# Editing a minibinder against an ASCH domain-containing protein

The target is an ASCH domain-containing protein from Planctomycetota, possibly just one domain of it.

Target sequence: MLLMKKAFFEAIRSGRKTVTLRCWRHQRVAPGQVHTVPGLGKVRIESVEAVRLSSVTDADAAADGFRSVAELRKALKKMYPSLRRAGGRGQVYAVRFTFLDKTAPKAKSRRPKSP

Starting binder sequence: QLKKEDKKQFKILWRLYKKEGKKFLKKLAEQLENPEVYQKIIKSGGVLTRKEFKEIYKKYILNQ

The predicted pose of the binder on its target:
């Protein structure tokens, strides 16, 4: 199981969100594993990297579904009390994944309008 | 007072809890990494009403 906010489901389905940052005490997923996201579908874990919150970039934040690294850091600190104490030195896991239950061909192949 | 899209996720999580009991609550606490959630589970003995589970969902999952 990999828990995600409902607000990110469309970004995950579209492939805009391919990263989730997690403040875990230890690694809880590994590359190659398939996990169910409750309410959405299945993802395959592509990589897991332990990084300092201060080293997360705007590109990482965009891949996580945020508009900026500042927005991402604020959300993570709100969610994880340990990150509020540690600040930018806090460690997070950058979990990269692929959504397996793609519906894009089913919806877009008949109507070539996007986003 | 959950919005429509949140009700769907909540129902799935509630169903998982009803199916797996304390095992699911352990998974949830690990995913959230929040001492307050862990303490609520301990105080309940791993037995939560739908209302109590909904309050955990609203406070600690929706606000993630």
């Amino acid at each position: 199981m990999l828990l995600m906010k409902k607000a990110f489901f469309e970004a995950i389905r579209s492939g805009r969100k391919t990263v989730t940052l997690r403040c875990w005490r230890h690694q809880r997923v590994a590359p190659g594993q398939v996990h169910t996201v409750p309410g959405l579908g299945k993802v395959r874990i592509e990589s897991v990297e332990a990084v300092r919150l201060s080293s997360v970039t705007d590109a990482d934040a965009a891949a996580d579904g945020f508009r900026s690294v500042a927005e991402l850091r604020k959300a993570l600190k709100k969610m994880y009390p340990s990150l509020r104490r540690a600040g930018g030195r806090g460690q997070v896991y950058a979990v990269r994944f692929t959504f397996l239950d793609k519906t894009a061909p089913k919806a877009k192949s008949r109507r070539p309008k996007s986003p | 007072q959950l919005k429509k899209e949140d009700k769907k996720q909540f129902k799935i999580l509630w169903r998982l809890y009803k199916k797996e009991g304390k095992k699911f609550l352990k998974k949830l606490a690990e995913q959230l990494e929040n001492p307050e959630v862990y303490q609520k589970i301990i105080k309940s003995g791993g037995v939560l009403t739908r209302k109590e589970f909904k309050e955990i969902y609203k406070k600690y999952i929706l606000n993630q």

All structures here are computed, so every effect on binding is a prediction, not a measurement.

## 1. Gln9His/Asn63His

This candidate puts histidines into helices 1 and 4 of the binder. The starting design cannot be placed reliably on the target, so the old residues' contacts are unknown. The pair is worth a look, because it greatly improves predicted binding, and it becomes the baseline.

His9 rests against target Lys6 and Phe9, while His63 finds no lasting partner. A ring at position 9 may help seat the binder, though the two edits' effects cannot be separated.

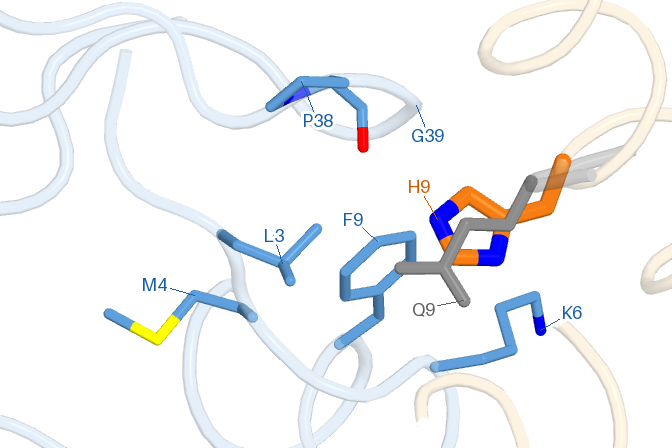
Gln9His, with the old side chain in gray, the new one in orange, and target residues including Lys6 and Phe9 in blue. Throughout, dashed lines are the polar contacts of just the one model drawn; the discussion ignores those that don't recur across predictions.

## 2. His9Asn/Leu32Val

Binder His9 lies against target Lys6 and Phe9, and binder Leu32, in helix 2, against target Leu3. Seemingly, this candidate's predicted affinity is lower than the baseline's, so both edits are dropped.

Asn9 only grazes the histidine's partners, and Val32 trades target Leu3 for a faint touch on Tyr80. Both smaller side chains probably pack less well, and either could be responsible.

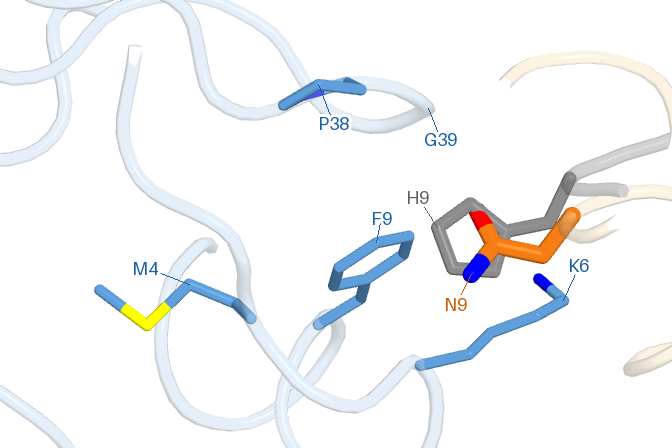
His9Asn beside target Met4, Lys6, Phe9, Pro38 and Gly39.

## 3. Gln31Tyr

Gln31, in binder helix 2, nestles against target Leu2 and Leu3. It hydrogen-bonds to the target's Leu3 backbone and Arg22, and through its own backbone to Trp24. Introduce Gln31Tyr and what you get is a steep decline in predicted binding, so Gln31 stays.

The candidate has no dependable placement on the target. A plausible reading is that a bulky, rigid ring cannot fit where the slender glutamine does.

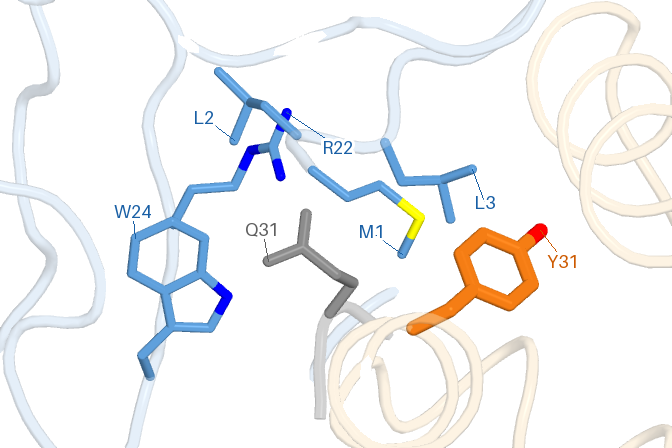
Gln31Tyr laid onto the earlier design's pose, with target Met1, Leu2, Leu3, Arg22 and Trp24.

## 4. Glu33Asp

Glu33, in the binder loop after helix 2, touches target Trp24, Arg25 and Tyr80 and forms a salt bridge with Arg28. The computed effect of shortening it to aspartate is strongly favorable, and this candidate becomes the baseline.

Asp33 keeps the bridge to target Arg28, adds one to Arg25, and hydrogen-bonds to the Arg25 backbone. Binder Leu32 gains a backbone hydrogen bond to target Tyr80, and binder Asn34 settles against that ring, although binder Glu30 loses its bridge to Arg28. The shorter side chain appears to hold the same negative charge where both arginines can reach it.

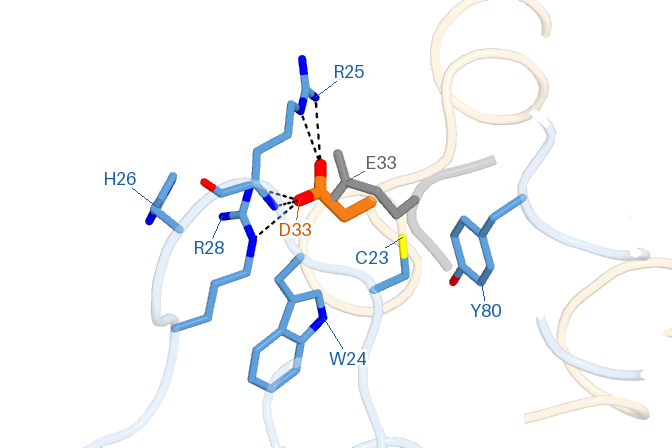
Glu33Asp among target Trp24, Arg25, Arg28 and Tyr80.

## 5. Gln31Ser

Binder Gln31 now lies along target Met1, Leu2 and Leu3, with hydrogen bonds to Met1, Leu3, Arg22 and Trp24. Against the baseline, Gln31Ser roughly ties on predicted affinity and is not kept.

Serine gives up target Arg22 and some packing but preserves the other hydrogen bonds. This suggests that a small polar residue able to reach the target backbone is enough here.

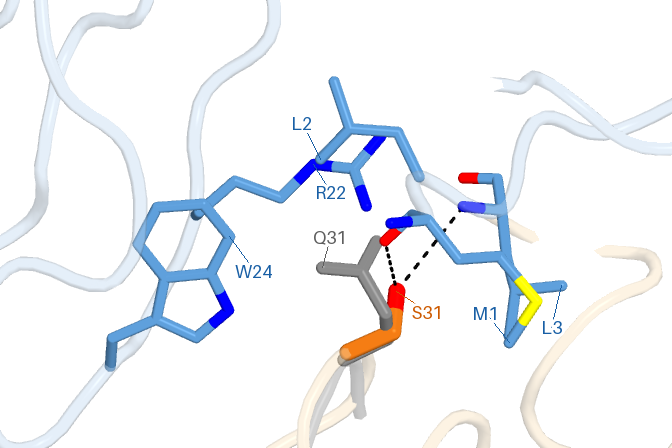
Gln31Ser with target Met1, Leu2, Leu3, Arg22 and Trp24.

## 6. Asp6Tyr/Asn34Phe

Asp6, in binder helix 1, just brushes target Lys6. Asn34, in the binder loop, hydrogen-bonds to the backbone of target Met79 and leans on Tyr80. The model estimates that the pair diminishes binding, so the baseline stands.

Tyr6 packs against target Lys6 and Phe34 against Met79 and Tyr80, but the Met79 hydrogen bond disappears, as does binder Leu32's bond to Tyr80. Phenylalanine's lack of a polar group may be the problem, though Tyr6 could contribute.

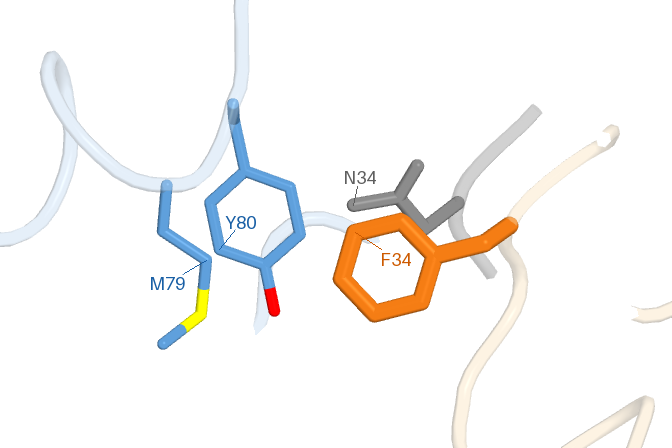
Asn34Phe next to target Met79 and Tyr80.

## 7. Asn34Tyr

Here binder Asn34, the partner of target Met79 and Tyr80, changes alone. Asn34Tyr deserves a look, because it severely impairs predicted binding. It is discarded.

Tyr34 touches target Met79 without the hydrogen bond and leaves Tyr80. Binder Gln31, Leu32 and Asp33 also lose contacts with target Arg22, Tyr80 and Trp24, respectively. An aromatic ring here probably displaces the whole segment.

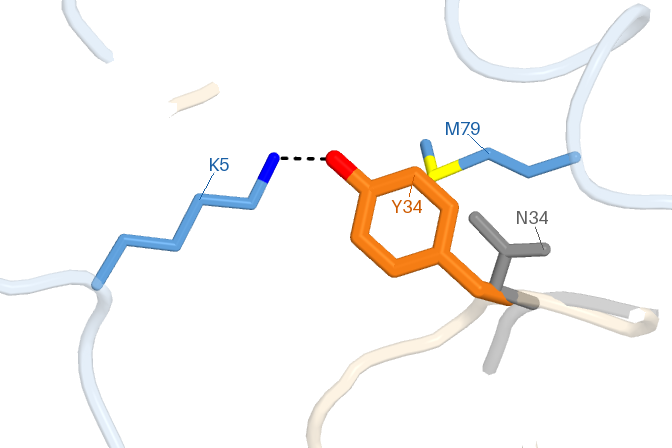
Asn34Tyr with target Lys5 and Met79, the old binder laid onto the new pose.

## 8. Leu28Val

Leu28, in binder helix 2, makes only glancing contact with target Met1 and Leu3. With valine there, modeled affinity appears higher than the baseline's, and the edit is carried forward.

Val28 touches the same residues just as lightly, so the contacts do not explain the gain.

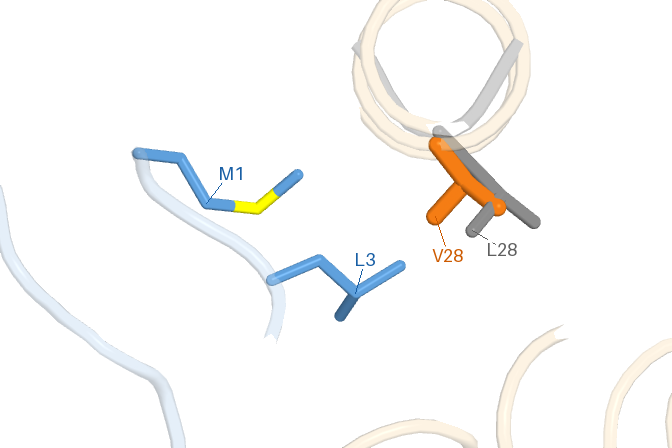
Leu28Val near target Met1 and Leu3.

## 9. Tyr60Gln

Tyr60, in binder helix 4, skims target Met79. Introduce glutamine and you get a large drop in predicted binding, so Tyr60 stays.

Gln60 has no stable target contact. Elsewhere, binder Gln31 stops packing against target Met1, and binder Leu32 loses its hold on target Leu3 and Tyr80. The tyrosine may support the binder's shape, which would let it matter despite so little direct contact.

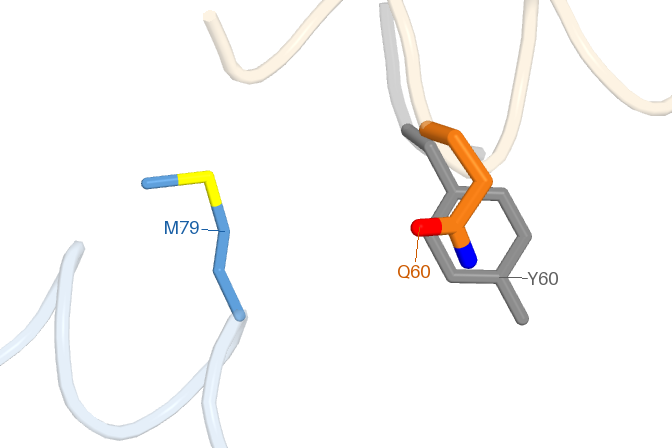
Tyr60Gln near target Met79.

## 10. Gln31Ser

Serine is now tried alongside Val28, with binder Gln31 still engaging target Met1 through Leu3, Arg22 and Trp24. The candidate comes out about level with the baseline on predicted affinity, and glutamine remains.

Ser31 holds its hydrogen bonds to target Leu3 and Trp24 but lacks those to Met1 and Arg22, which therefore seem dispensable.

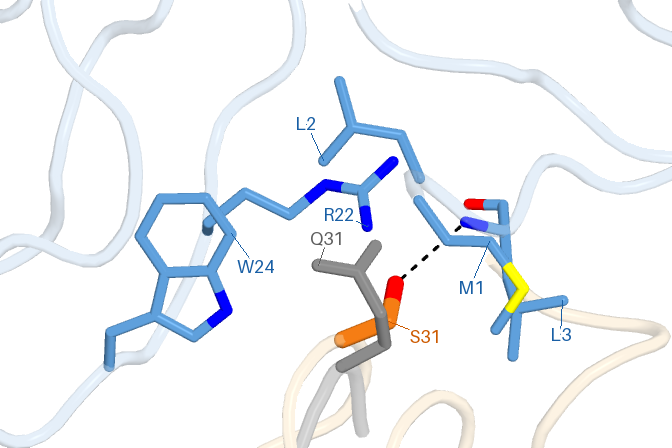
Gln31Ser beside target Met1, Leu2, Leu3, Arg22 and Trp24.

## 11. Lys8Glu

This edit reverses the charge of Lys8, a residue in binder helix 1 with no regular target partner. The model estimates that binding hardly changes, and the edit is set aside.

Glu8 is equally unengaged, which probably explains the tolerance. Binder Asn34 loses its packing against target Tyr80 at no apparent cost.

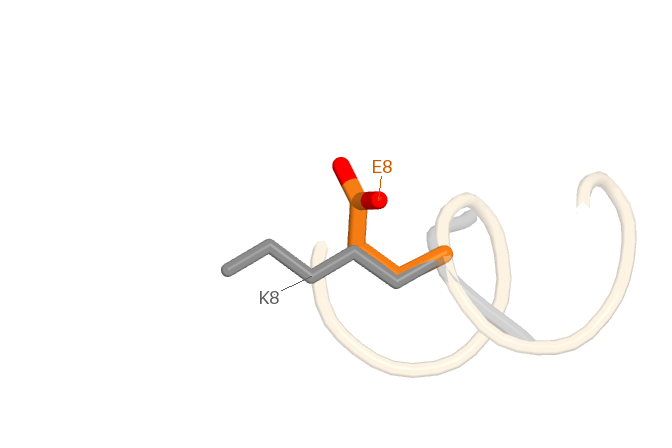
Lys8Glu, with no target residue close enough to draw.

## 12. Gln39Arg

Gln39, in binder helix 3, makes no sustained contact with the target. The predicted effect of Gln39Arg on binding is about neutral, so the baseline is unchanged.

Arg39 finds no partner either, so its charge likely sits too far from the target to matter.

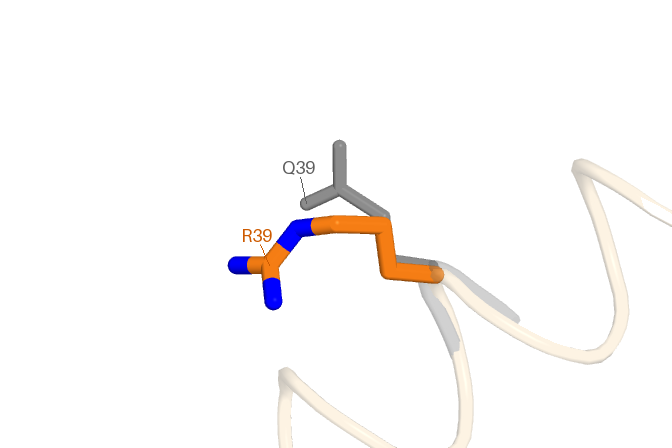
Gln39Arg, with no target residue within drawing distance.

## 13. Leu32Phe/Gln64Arg

Binder Leu32 rests on target Leu3 and bonds through its backbone to Tyr80, while the binder's terminal Gln64 touches target Met4. The pair merits a look, because it sharply weakens predicted binding. Neither edit is kept.

Phe32 reaches target Leu3 and Met79. Arg64 spreads over target Leu3, Met4, Arg22 and Met79 and hydrogen-bonds to Tyr80, but its positive charge sits close to that of Arg22. Binder His9, Asn34 and His63 all lose packing. Repulsion, crowding or both may outweigh the added contacts.

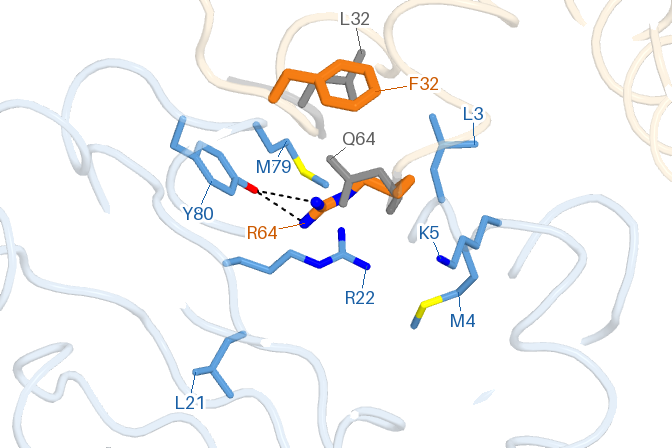
Leu32Phe/Gln64Arg among target Leu3, Met4, Arg22, Met79 and Tyr80.

## 14. Gln31Ser/Asn34Arg

Both binder residues hydrogen-bond to the target backbone, Gln31 at Met1 and Leu3, and Asn34 at Met79. This candidate's computed affinity seems much the same as the baseline's, and it is not adopted.

Ser31 keeps the Leu3 bond, while Arg34 preserves both the Met79 bond and the packing against target Tyr80. Since arginine is large, hydrogen bonding and flexibility probably count for more than size at position 34.

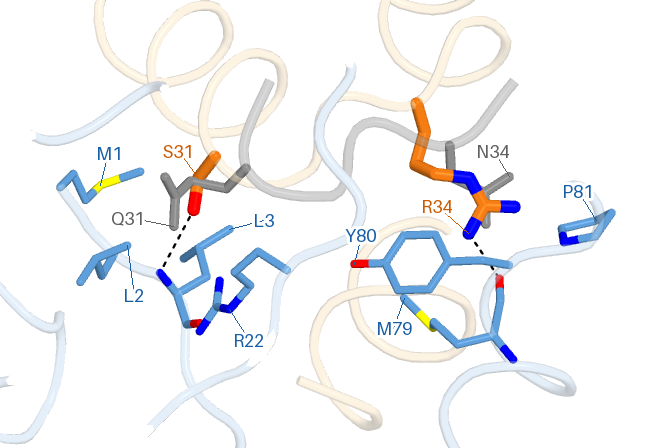
Gln31Ser/Asn34Arg with target Met1, Leu3, Arg22, Met79 and Tyr80.

## 15. Asp33Tyr

Binder Asp33 pairs with target Arg25 and Arg28, bonds to the Arg25 backbone and lies against Trp24. Put tyrosine there and you get a major decline in predicted binding, so Asp33 stays.

Tyr33 loses those interactions and touches target Cys23 and Tyr80 instead. Binder Glu30 regains its salt bridge to target Arg28, apparently too little compensation. This basic patch seems to call for a compact acid.

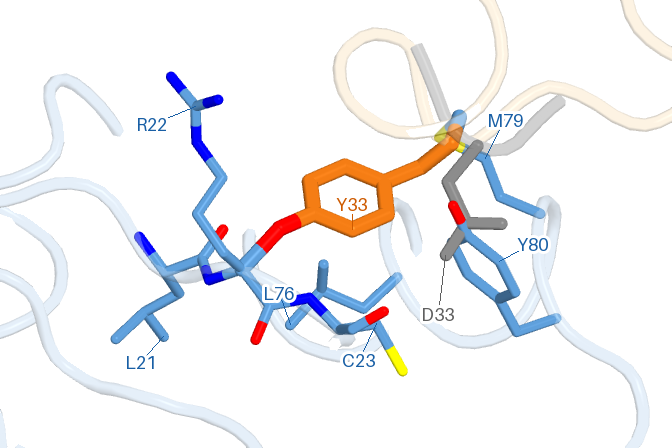
Asp33Tyr with target Arg22, Cys23, Met79 and Tyr80, the old binder laid onto the new pose.

## 16. Asn34Arg/Lys54Leu

Binder Asn34 engages target Met79 and Tyr80, whereas Lys54, in binder helix 4, has no persistent target contact. Against the baseline, this candidate roughly ties on modeled affinity and is left behind.

Arg34 again keeps the asparagine's contacts, and Leu54 stays unengaged. Binder Leu32 loses its contacts with target Leu3 and Tyr80, so those losses alone need not lower predicted binding.

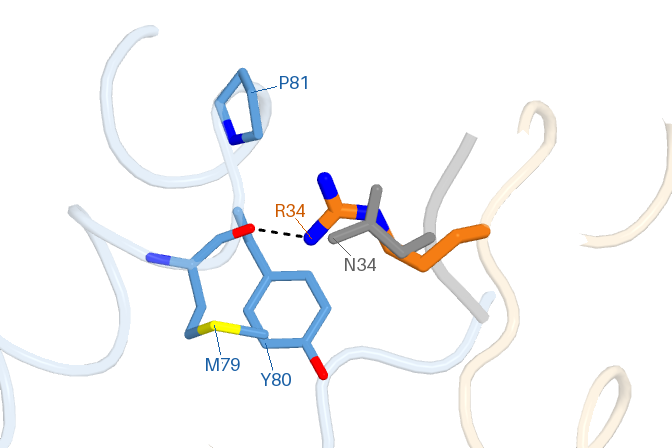
Asn34Arg beside target Met79, Tyr80 and Pro81.

## 17. Tyr38Ile

Tyr38, in binder helix 3, lightly brushes target Arg25 and Arg28. The model estimates that isoleucine leaves binding about where it is, and tyrosine is retained.

Ile38 grazes only Arg25. Neither side chain appears to contribute much to the interface.

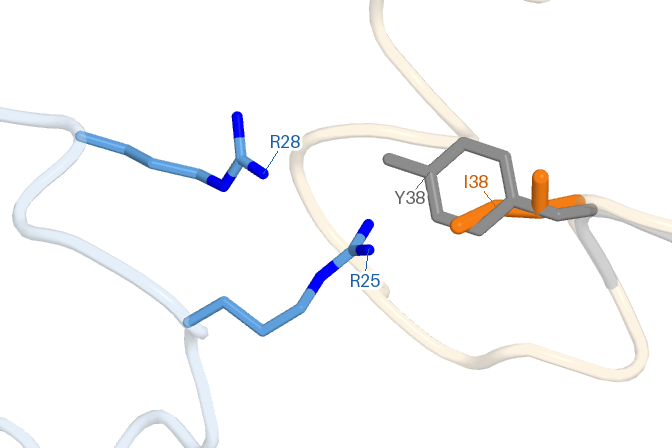
Tyr38Ile near target Arg25 and Arg28.

## 18. His9Glu/His63Leu

In the baseline, binder His9 sits against target Lys5, Lys6 and Phe9, and binder His63 against target Met79. The predicted effect of the pair is strongly detrimental, and both edits are rejected.

Leu63 still meets Met79, but Glu9 scarcely reaches target Met4 and Lys6, and binder Leu13 and Gln31 lose some packing. Losing the ring at position 9 is a likely cause, despite glutamate's expected attraction to lysines, but neither edit is tested alone.

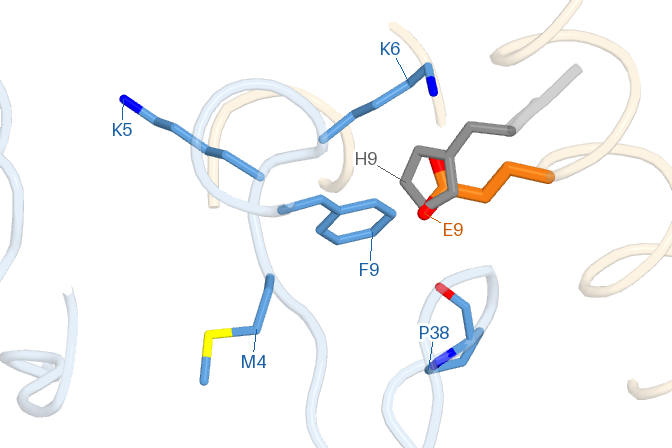
His9Glu with target Met4, Lys5, Lys6, Phe9 and Pro38.

## The best design and what the target wants

The best design is candidate 8, which carries Gln9His/Leu28Val/Glu33Asp/Asn63His. It has a confidently modeled interface and is predicted to bind far better than the start.

Its sequence: QLKKEDKKHFKILWRLYKKEGKKFLKKVAEQLDNPEVYQKIIKSGGVLTRKEFKEIYKKYILHQ

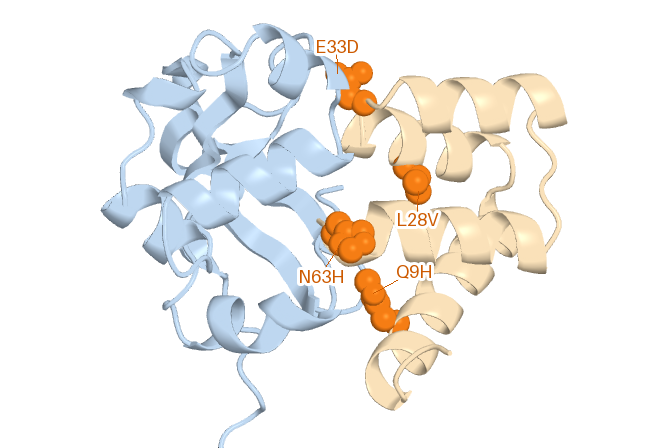
The whole complex, with the target in pale blue, the binder in pale orange, and side chains that differ from the start as orange spheres.

The predictions favor an interface centered on binder residues 31 to 34. Position 33 wants a short acid facing target Arg25 and Arg28, with aspartate well ahead of glutamate. Position 31 suits a polar residue that bonds to the target's Leu3 backbone, either glutamine or serine. Position 34 suits one that bonds to the Met79 backbone and lies against Tyr80, either asparagine or arginine.

Judging from paired edits, the predictions also favor binder Leu32 against target Leu3, and binder His9 against target Lys5, Lys6 and Phe9. They prefer Val28 and Tyr60 in the binder despite their faint contacts. Binder Ile12, Leu13, Leu16, Phe24 and Ile61 supply hydrophobic packing around target Met1, Leu3, Pro38 and Gly39, though no edit tests them. Binder positions 8, 38, 39 and 54 tolerate the replacements tried.

The predictions argue against tyrosine at binder positions 31, 33 and 34. More tentatively, they discourage phenylalanine at 34, resizing Leu32, removing the ring at position 9, and placing a positive charge beside target Arg22.